The target was the Ig-like V-type domain of human SLAM family member 5.

Target sequence: IFTVNGILGESVTFPVNIQEPRQVKIIAWTSKTSVAYVTPGDSETAPVVTVTHRNYYERIHALGPNYNLVISDLRMEDAGDYKADINTQADPYTTTKRYNLQIY

Starting nanobody, numbered sequentially along the chain: EVQLLESGGGLVQPGGSLRLSCAASGFTSRTGPMYWVRQAPGKGPEWVSTIIGKGYSTYYADSVKGRFTISRDNSKNTLYLQMNSLRAEDTAVYYCAKSEYINGTYYEPYRGQGTLVTVSS

Predicted complex (target, then binder):
């Protein structure tokens, strides 16, 4: 579990640090609600982000080949536990990363 | 219709500097991420830098950290890349890219036609 510290109204990054971006099939992000699905784009520049809950509209982004997640315009209600379920083409098992977001 | 028009490329000596510009128009979302991507001859595309939000969260590939600075002018809807301490391996076509936001999804970025940067002695 990684503690992630954010400042109200700013952006925060959740490190995923994917080493083999061509292997990613999907990353499912959840918290108290669903958050987003992140899937590969046509290039390694930016993954496709599909936000699955209105509380996160326009605030969820994913970075280039490392698939790190960014939440922008942080709100106090964003604080809490987050889970990334990572599915890759080469591994039949889902890898799970867990985070606790604290906002000041 | 969406348009991305890059400019500012050229020939420069190692250690030199260039500033790239990208004029964006026709996008409905002004808060979507904007990116610089480069493609060297015979290689695949390489992510260079991303700017998110109102232009104040910036991210860089390790290969360019400390040498390149991404910025945007929201009043002109223009993206910039300041490139300092240029090296031969920075030679590439540089593309500006921007995502459109539709119904909760940031789609695969729209990409311009690119501007060539050649770093050569």
């Amino acid at each position: 579990i990684f503690t992630v510290n954010g400042i109200l109204g700013e952006s925060v990054t959740f490190p995923v640090n994917i080493q083999e971006p061509r292997q990613v099939k999907i990353i499912a992000w959840t918290s108290k609600t669903s958050v987003a699905y992140v899937t590969p784009g046509d290039s390694e520049t930016a993954p496709v982000v599909t936000v699955t809950h209105r509380n996160y509209y326009e605030r969820i982004h994913a970075l280039g080949p490392n698939y790190n997640l960014v939440i922008s315009d942080l709100r106090m209600e964003d604080a809490g536990d987050y889970k990334a379920d990572i599915n890759t083409q080469a591994d039949p098992y889902t890898t799970t990363k867990r985070y606790n977001l604290q906002i000041y | 219709e969406v348009q991305l028009l890059e400019s500012g490329g050229g020939l420069v000596q190692p250690g030199g500097s260039l500033r790239l510009s990208c004029a964006a128009s026709g996008f409905t979302s002004r808060t979507g991420p904007m990116y610089w991507v480069r493609q060297a001859p015979g290689k695949g595309p390489e992510w260079v830098s991303t700017i998110i939000g109102k232009g104040y969260s910036t991210y860089y590939a390790d290969s360019v950290k400390g040498r390149f600075t991404i910025s945007r002018d929201n009043s002109k809807n223009t993206l910039y890349l300041q490139m300092n301490s240029l090296r031969a391996e920075d030679t590439a076509v540089y593309y500006c890219a921007k995502s459109e936001y539709i119904n909760g999804t940031y789609y695969e970025p729209y990409r311009g036609q690119g501007t060539l940067v050649t770093v050569s002695s």

Every structure and effect described here was computed, not measured.

The first step changed binder glycine 55 to arginine, at a CDR2 position with no steady target contact. Introducing arginine was predicted to raise binding, and the variant became the running best. Arg55 lay against target Glu10 and formed a salt bridge with it, so either contact or charge might have helped.

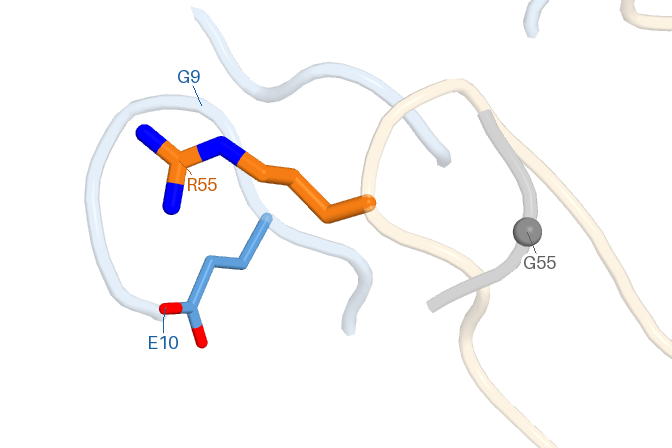
Glycine 55 to arginine near target Gly9 and Glu10, with the old binder laid onto the new pose, the old residue gray, the new orange and the target blue. Dashes in these pictures mark polar contacts in a single prediction; the text follows the consensus of the predictions, so the two can differ.

The next step changed tyrosine 101 to arginine, threonine 105 to tyrosine and proline 109 to valine in CDR3. Tyr101 had touched target Tyr57 and Glu58, Thr105 target Thr50, and Pro109 target Ala46. The variant was dropped, with far worse predicted binding. It could not be placed reliably on the target, so contacts offered no explanation.

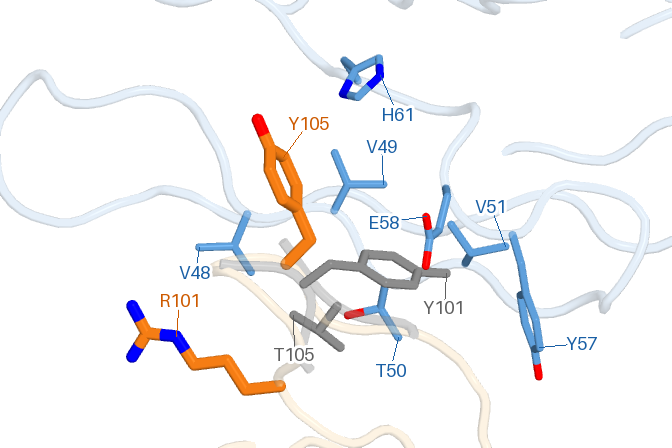
Threonine 105 to tyrosine and tyrosine 101 to arginine, with target Val48 to Val51, Tyr57, Glu58 and His61.

Changing arginine 55 to alanine removed the charge paired with target Glu10. For predicted binding, this was neutral, and Arg55 stayed. Alanine still touched Glu10, suggesting that the earlier gain owed more to replacing glycine than to the salt bridge.

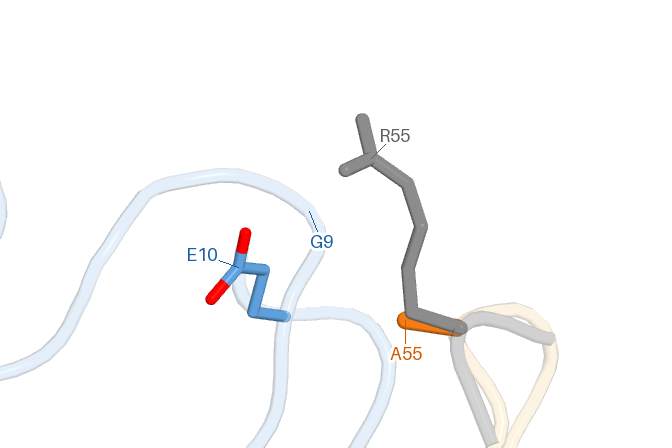
Arginine 55 to alanine, with target Gly9 and Glu10.

Serine 29 to tyrosine in CDR1 came with lysine 54 to arginine in CDR2. The serine had grazed target Glu58, while the lysine touched target Asp73 and hydrogen-bonded to it through its own backbone. Introducing the pair lowered predicted binding. Tyr29 bonded to the Glu58 backbone and Arg54 made a salt bridge with Asp73, gains that did not explain the loss.

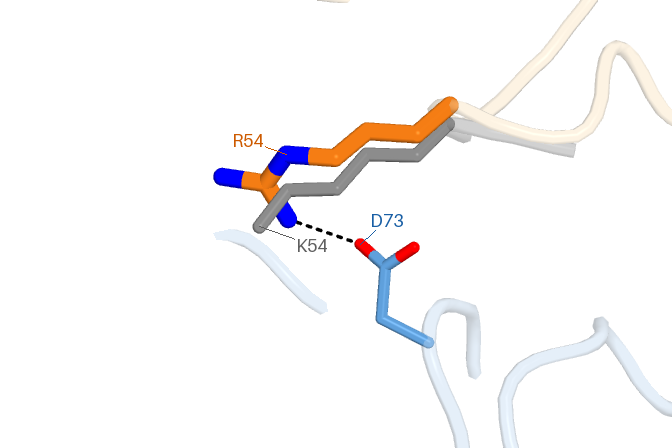
Lysine 54 to arginine, with target Asp73.

Isoleucine 52 to leucine, arginine 55 to lysine and threonine 105 to glycine followed. Ile52 in CDR2 had rested on target His61 and Val70, while the others engaged target Glu10 and Thr50. This variant was predicted to bind far worse and was discarded. No dependable pose emerged, and no single substitution could be blamed.

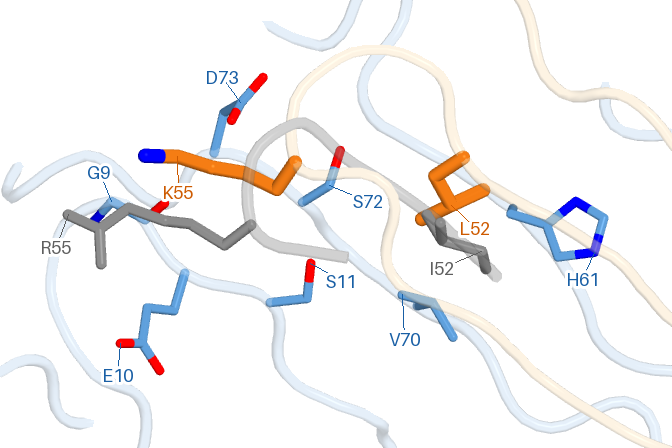
Isoleucine 52 to leucine and arginine 55 to lysine, near target Glu10, His61 and Val70.

Glycine 104 to valine altered a CDR3 residue that paired backbone to backbone with target Val51. As far as modelled binding went, it was detrimental. Valine kept that hydrogen bond and pressed against target Val51 and Tyr57, but binder Trp47 lost target Thr45. The added bulk may have shifted the nanobody's seating.

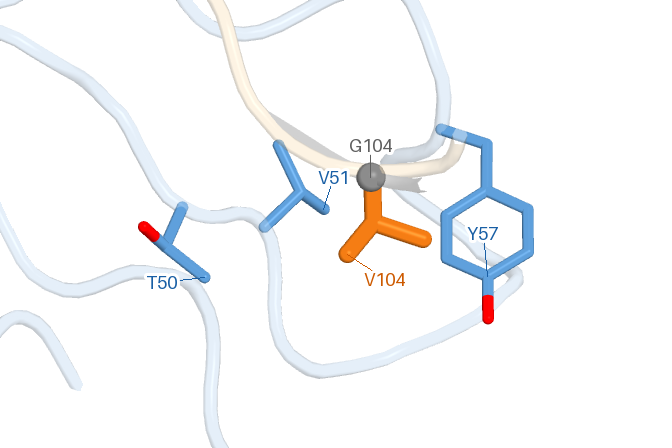
Glycine 104 to valine, with target Thr50, Val51 and Tyr57.

Tyrosine 106 to tryptophan accompanied glutamate 108 to leucine in CDR3. Tyr106 had paired with the backbone of target Val49 and contacted Glu58 and His61; Glu108 had hydrogen-bonded to target Ser43 and the Asp42 backbone. Introducing both raised predicted binding, giving a new running best. Trp106 kept the pairing, spread over target Val49, Glu58 and His61, and bonded to His61 and the Ile60 backbone. Leu108 only brushed target Ala46. The larger ring, the removal of an acid near Asp42, or both may have helped.

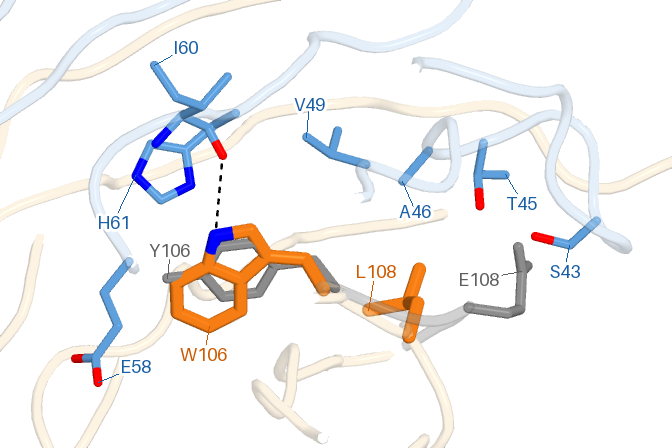
Tyrosine 106 to tryptophan and glutamate 108 to leucine, near target Ser43, Ala46, Val49, Glu58, Ile60 and His61.

The next step combined serine 57 to aspartate in CDR2 with tyrosine 107 to serine and proline 109 to lysine. Only Ser57 had a steady contact, a hydrogen bond to target Ser11. The variant was predicted to bind better and was kept as the running best. Asp57 retained the bond and fitted more closely against Ser11, Ser107 met target Val48, and Lys109 remained free. Closer fit was a plausible cause, though the credit could not be divided.

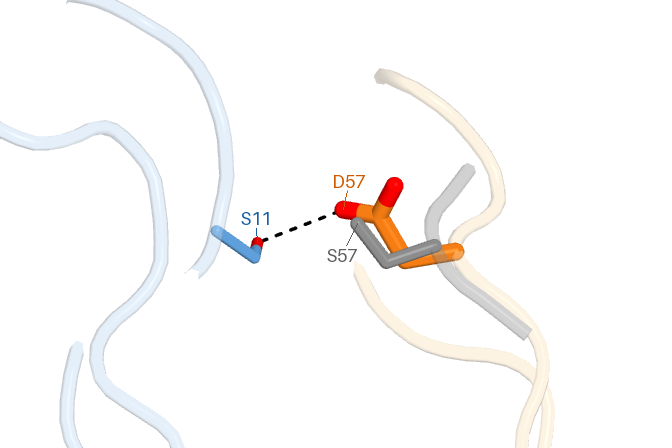
Serine 57 to aspartate, with target Ser11.

Aspartate 57 to serine and tryptophan 106 to serine replaced the partner of target Ser11 and the ring covering target Glu58 and His61. For computed binding, the pair was detrimental. Ser57 still bonded to Ser11, but Ser106 kept only the backbone pairing with target Val49. Loss of the ring probably mattered, although the reversion at 57 may have contributed.

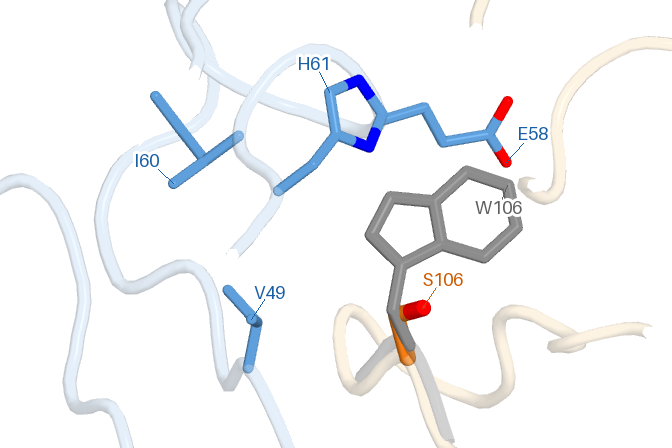
Tryptophan 106 to serine, with target Val49, Glu58, Ile60 and His61.

Asparagine 103 to aspartate, tryptophan 106 to leucine and lysine 109 to aspartate replaced the same ring and two CDR3 residues without steady contacts. Introducing them was predicted to weaken binding. All three new residues merely skimmed the target, and the pairing with its Val49 disappeared. Leucine may have lacked the necessary flat surface, and added negative charge may have suited this acidic site poorly.

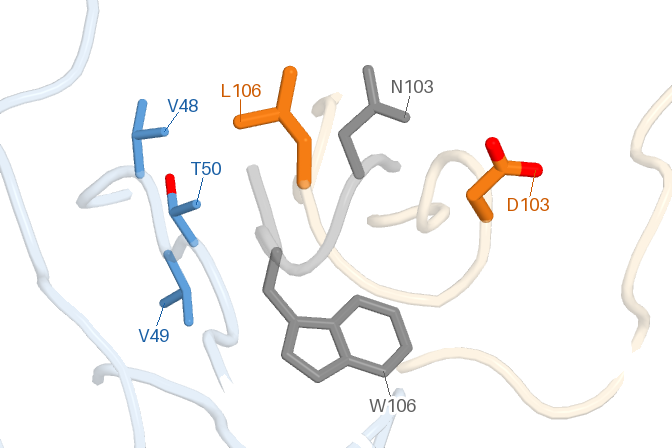
Tryptophan 106 to leucine and asparagine 103 to aspartate near target Val48, Val49 and Thr50, with the old binder laid onto the new pose.

Tyrosine 59 to isoleucine in CDR2 came with threonine 105 to histidine. The tyrosine had covered target Leu63 and Val70, and the threonine had bonded to target Thr50. The variant was set aside, with far weaker predicted binding. Ile59 reached only Val70, His105 leaned on target Val48 and Thr50, and framework residues Val37 and Trp47 lost target Thr45. The disturbance apparently spread across the interface.

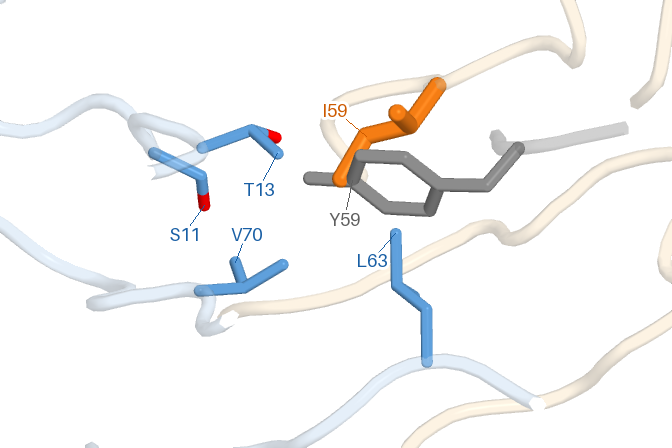
Tyrosine 59 to isoleucine, with target Ser11, Thr13, Leu63 and Val70.

Threonine 105 to glutamate changed only the partner of target Thr50. In terms of predicted binding it was neutral, and threonine stayed. Glutamate preserved the hydrogen bond and touched target Val48, suggesting room for a longer polar side chain.

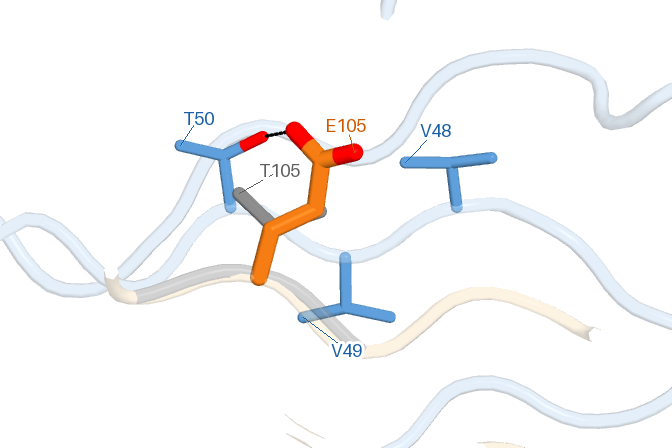
Threonine 105 to glutamate, with target Val48, Val49 and Thr50.

Aspartate 57 to leucine and tryptophan 106 to isoleucine again altered the residues facing target Ser11, Glu58 and His61. Introducing them sharply lowered predicted binding. Leu57 lost the bond to Ser11, and Ile106 retained only the backbone pairing with target Val49. Aliphatic side chains seemed unable to stand in for the polar group, the aromatic ring or both.

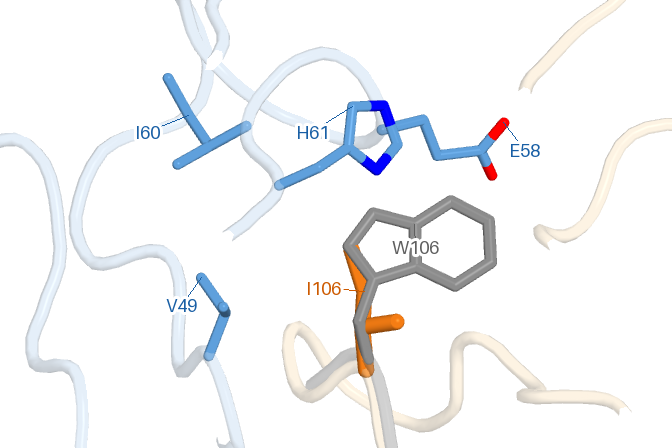
Tryptophan 106 to isoleucine, with target Val49, Glu58, Ile60 and His61.

Threonine 31 to serine and glycine 32 to serine, at CDR1 positions without steady contacts, joined isoleucine 52 to valine beside target His61. The variant bound worse in the prediction and was dropped. Val52 still touched His61 and neither serine engaged the target, leaving the cause unclear.

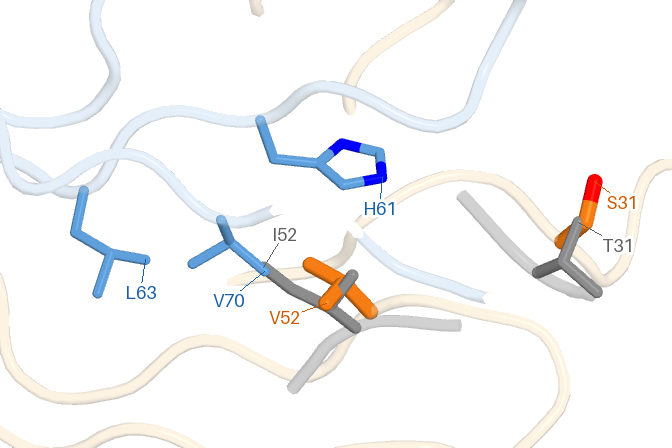
Isoleucine 52 to valine and threonine 31 to serine, with target His61, Leu63 and Val70.

Tyrosine 101 to arginine, now alone, replaced a side chain that lay against target Tyr57 and Glu58 and bonded to the latter's backbone. For expected binding, it was detrimental. Arg101 formed a salt bridge with Glu58, but binder Gly104 switched its backbone bond from target Val51 to Glu58, and binder Thr105 lost target Thr50. The charge pair apparently came at the cost of the loop's alignment.

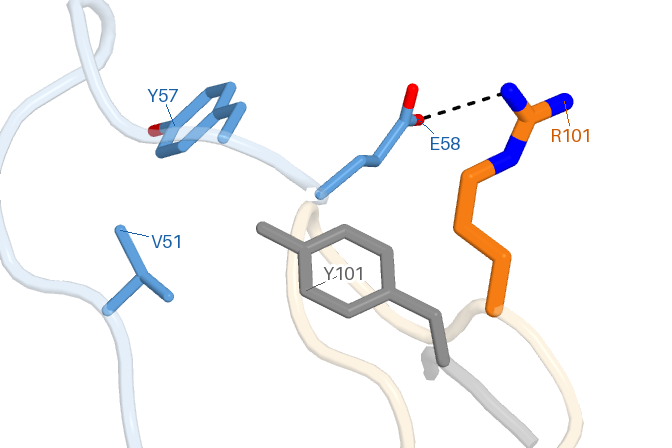
Tyrosine 101 to arginine, with target Val51, Tyr57 and Glu58.

Proline 33 to tyrosine in CDR1 was combined with isoleucine 52 to glutamine and threonine 105 to glutamine. The first two had touched target His61, and the third target Thr50. Introducing the set was predicted to reduce binding greatly. Tyr33 and Gln105 kept those partners, but Gln52 left His61 and binder Arg55 moved from target Glu10 to Asp73, suggesting that CDR2 had been displaced.

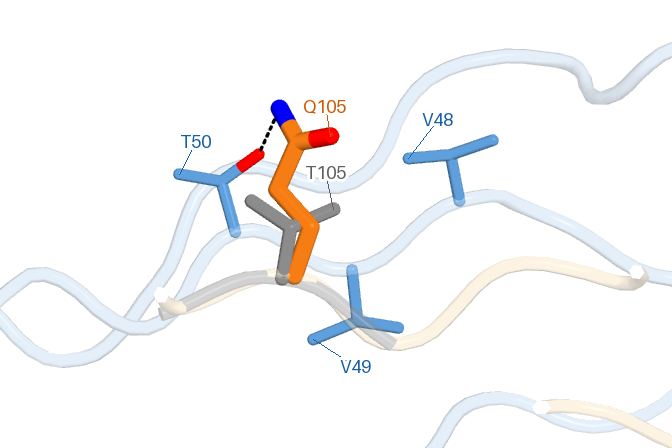
Threonine 105 to glutamine, with target Val48, Val49 and Thr50.

The overall best design carried Arg55, Asp57, Trp106, Ser107, Leu108 and Lys109. It had a confidently modelled interface and was predicted to bind far better than the start.

Final sequence: EVQLLESGGGLVQPGGSLRLSCAASGFTSRTGPMYWVRQAPGKGPEWVSTIIGKRYDTYYADSVKGRFTISRDNSKNTLYLQMNSLRAEDTAVYYCAKSEYINGTWSLKYRGQGTLVTVSS

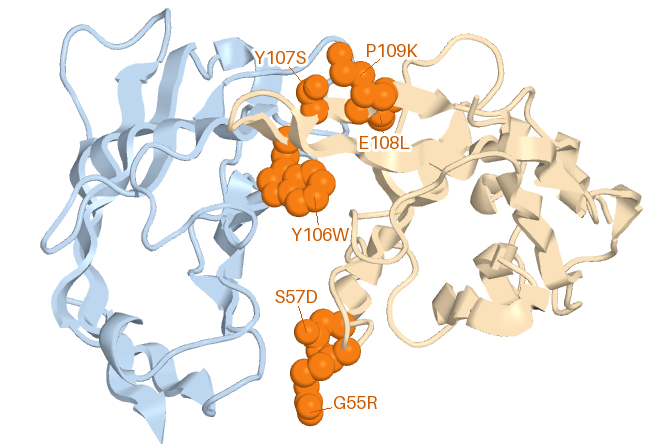
The final complex, with the target pale blue, the binder pale orange and side chains differing from the start as orange spheres.

The predictions favored a CDR3 whose backbone paired with the target strand at Val49 and Val51, with glycine at 104 and tyrosine at 101. They also favored a large aromatic residue at 106, small Ser107 and uncharged Leu108, though these were only changed in combinations. Position 105 accepted threonine or glutamate, both bonding to target Thr50.

In CDR2, the favored binder had arginine or alanine at 55 against target Glu10 and a hydrogen-bonding residue at 57 for target Ser11. It retained Ile52 on target His61 and Tyr59 over target Leu63 and Val70, with framework Val37 and Trp47 against target Thr45. The predictions disfavored bulk at 104, trading the ring at 101 for a salt bridge, and combinations that replaced Ile52 or removed the ring at 59 or 106.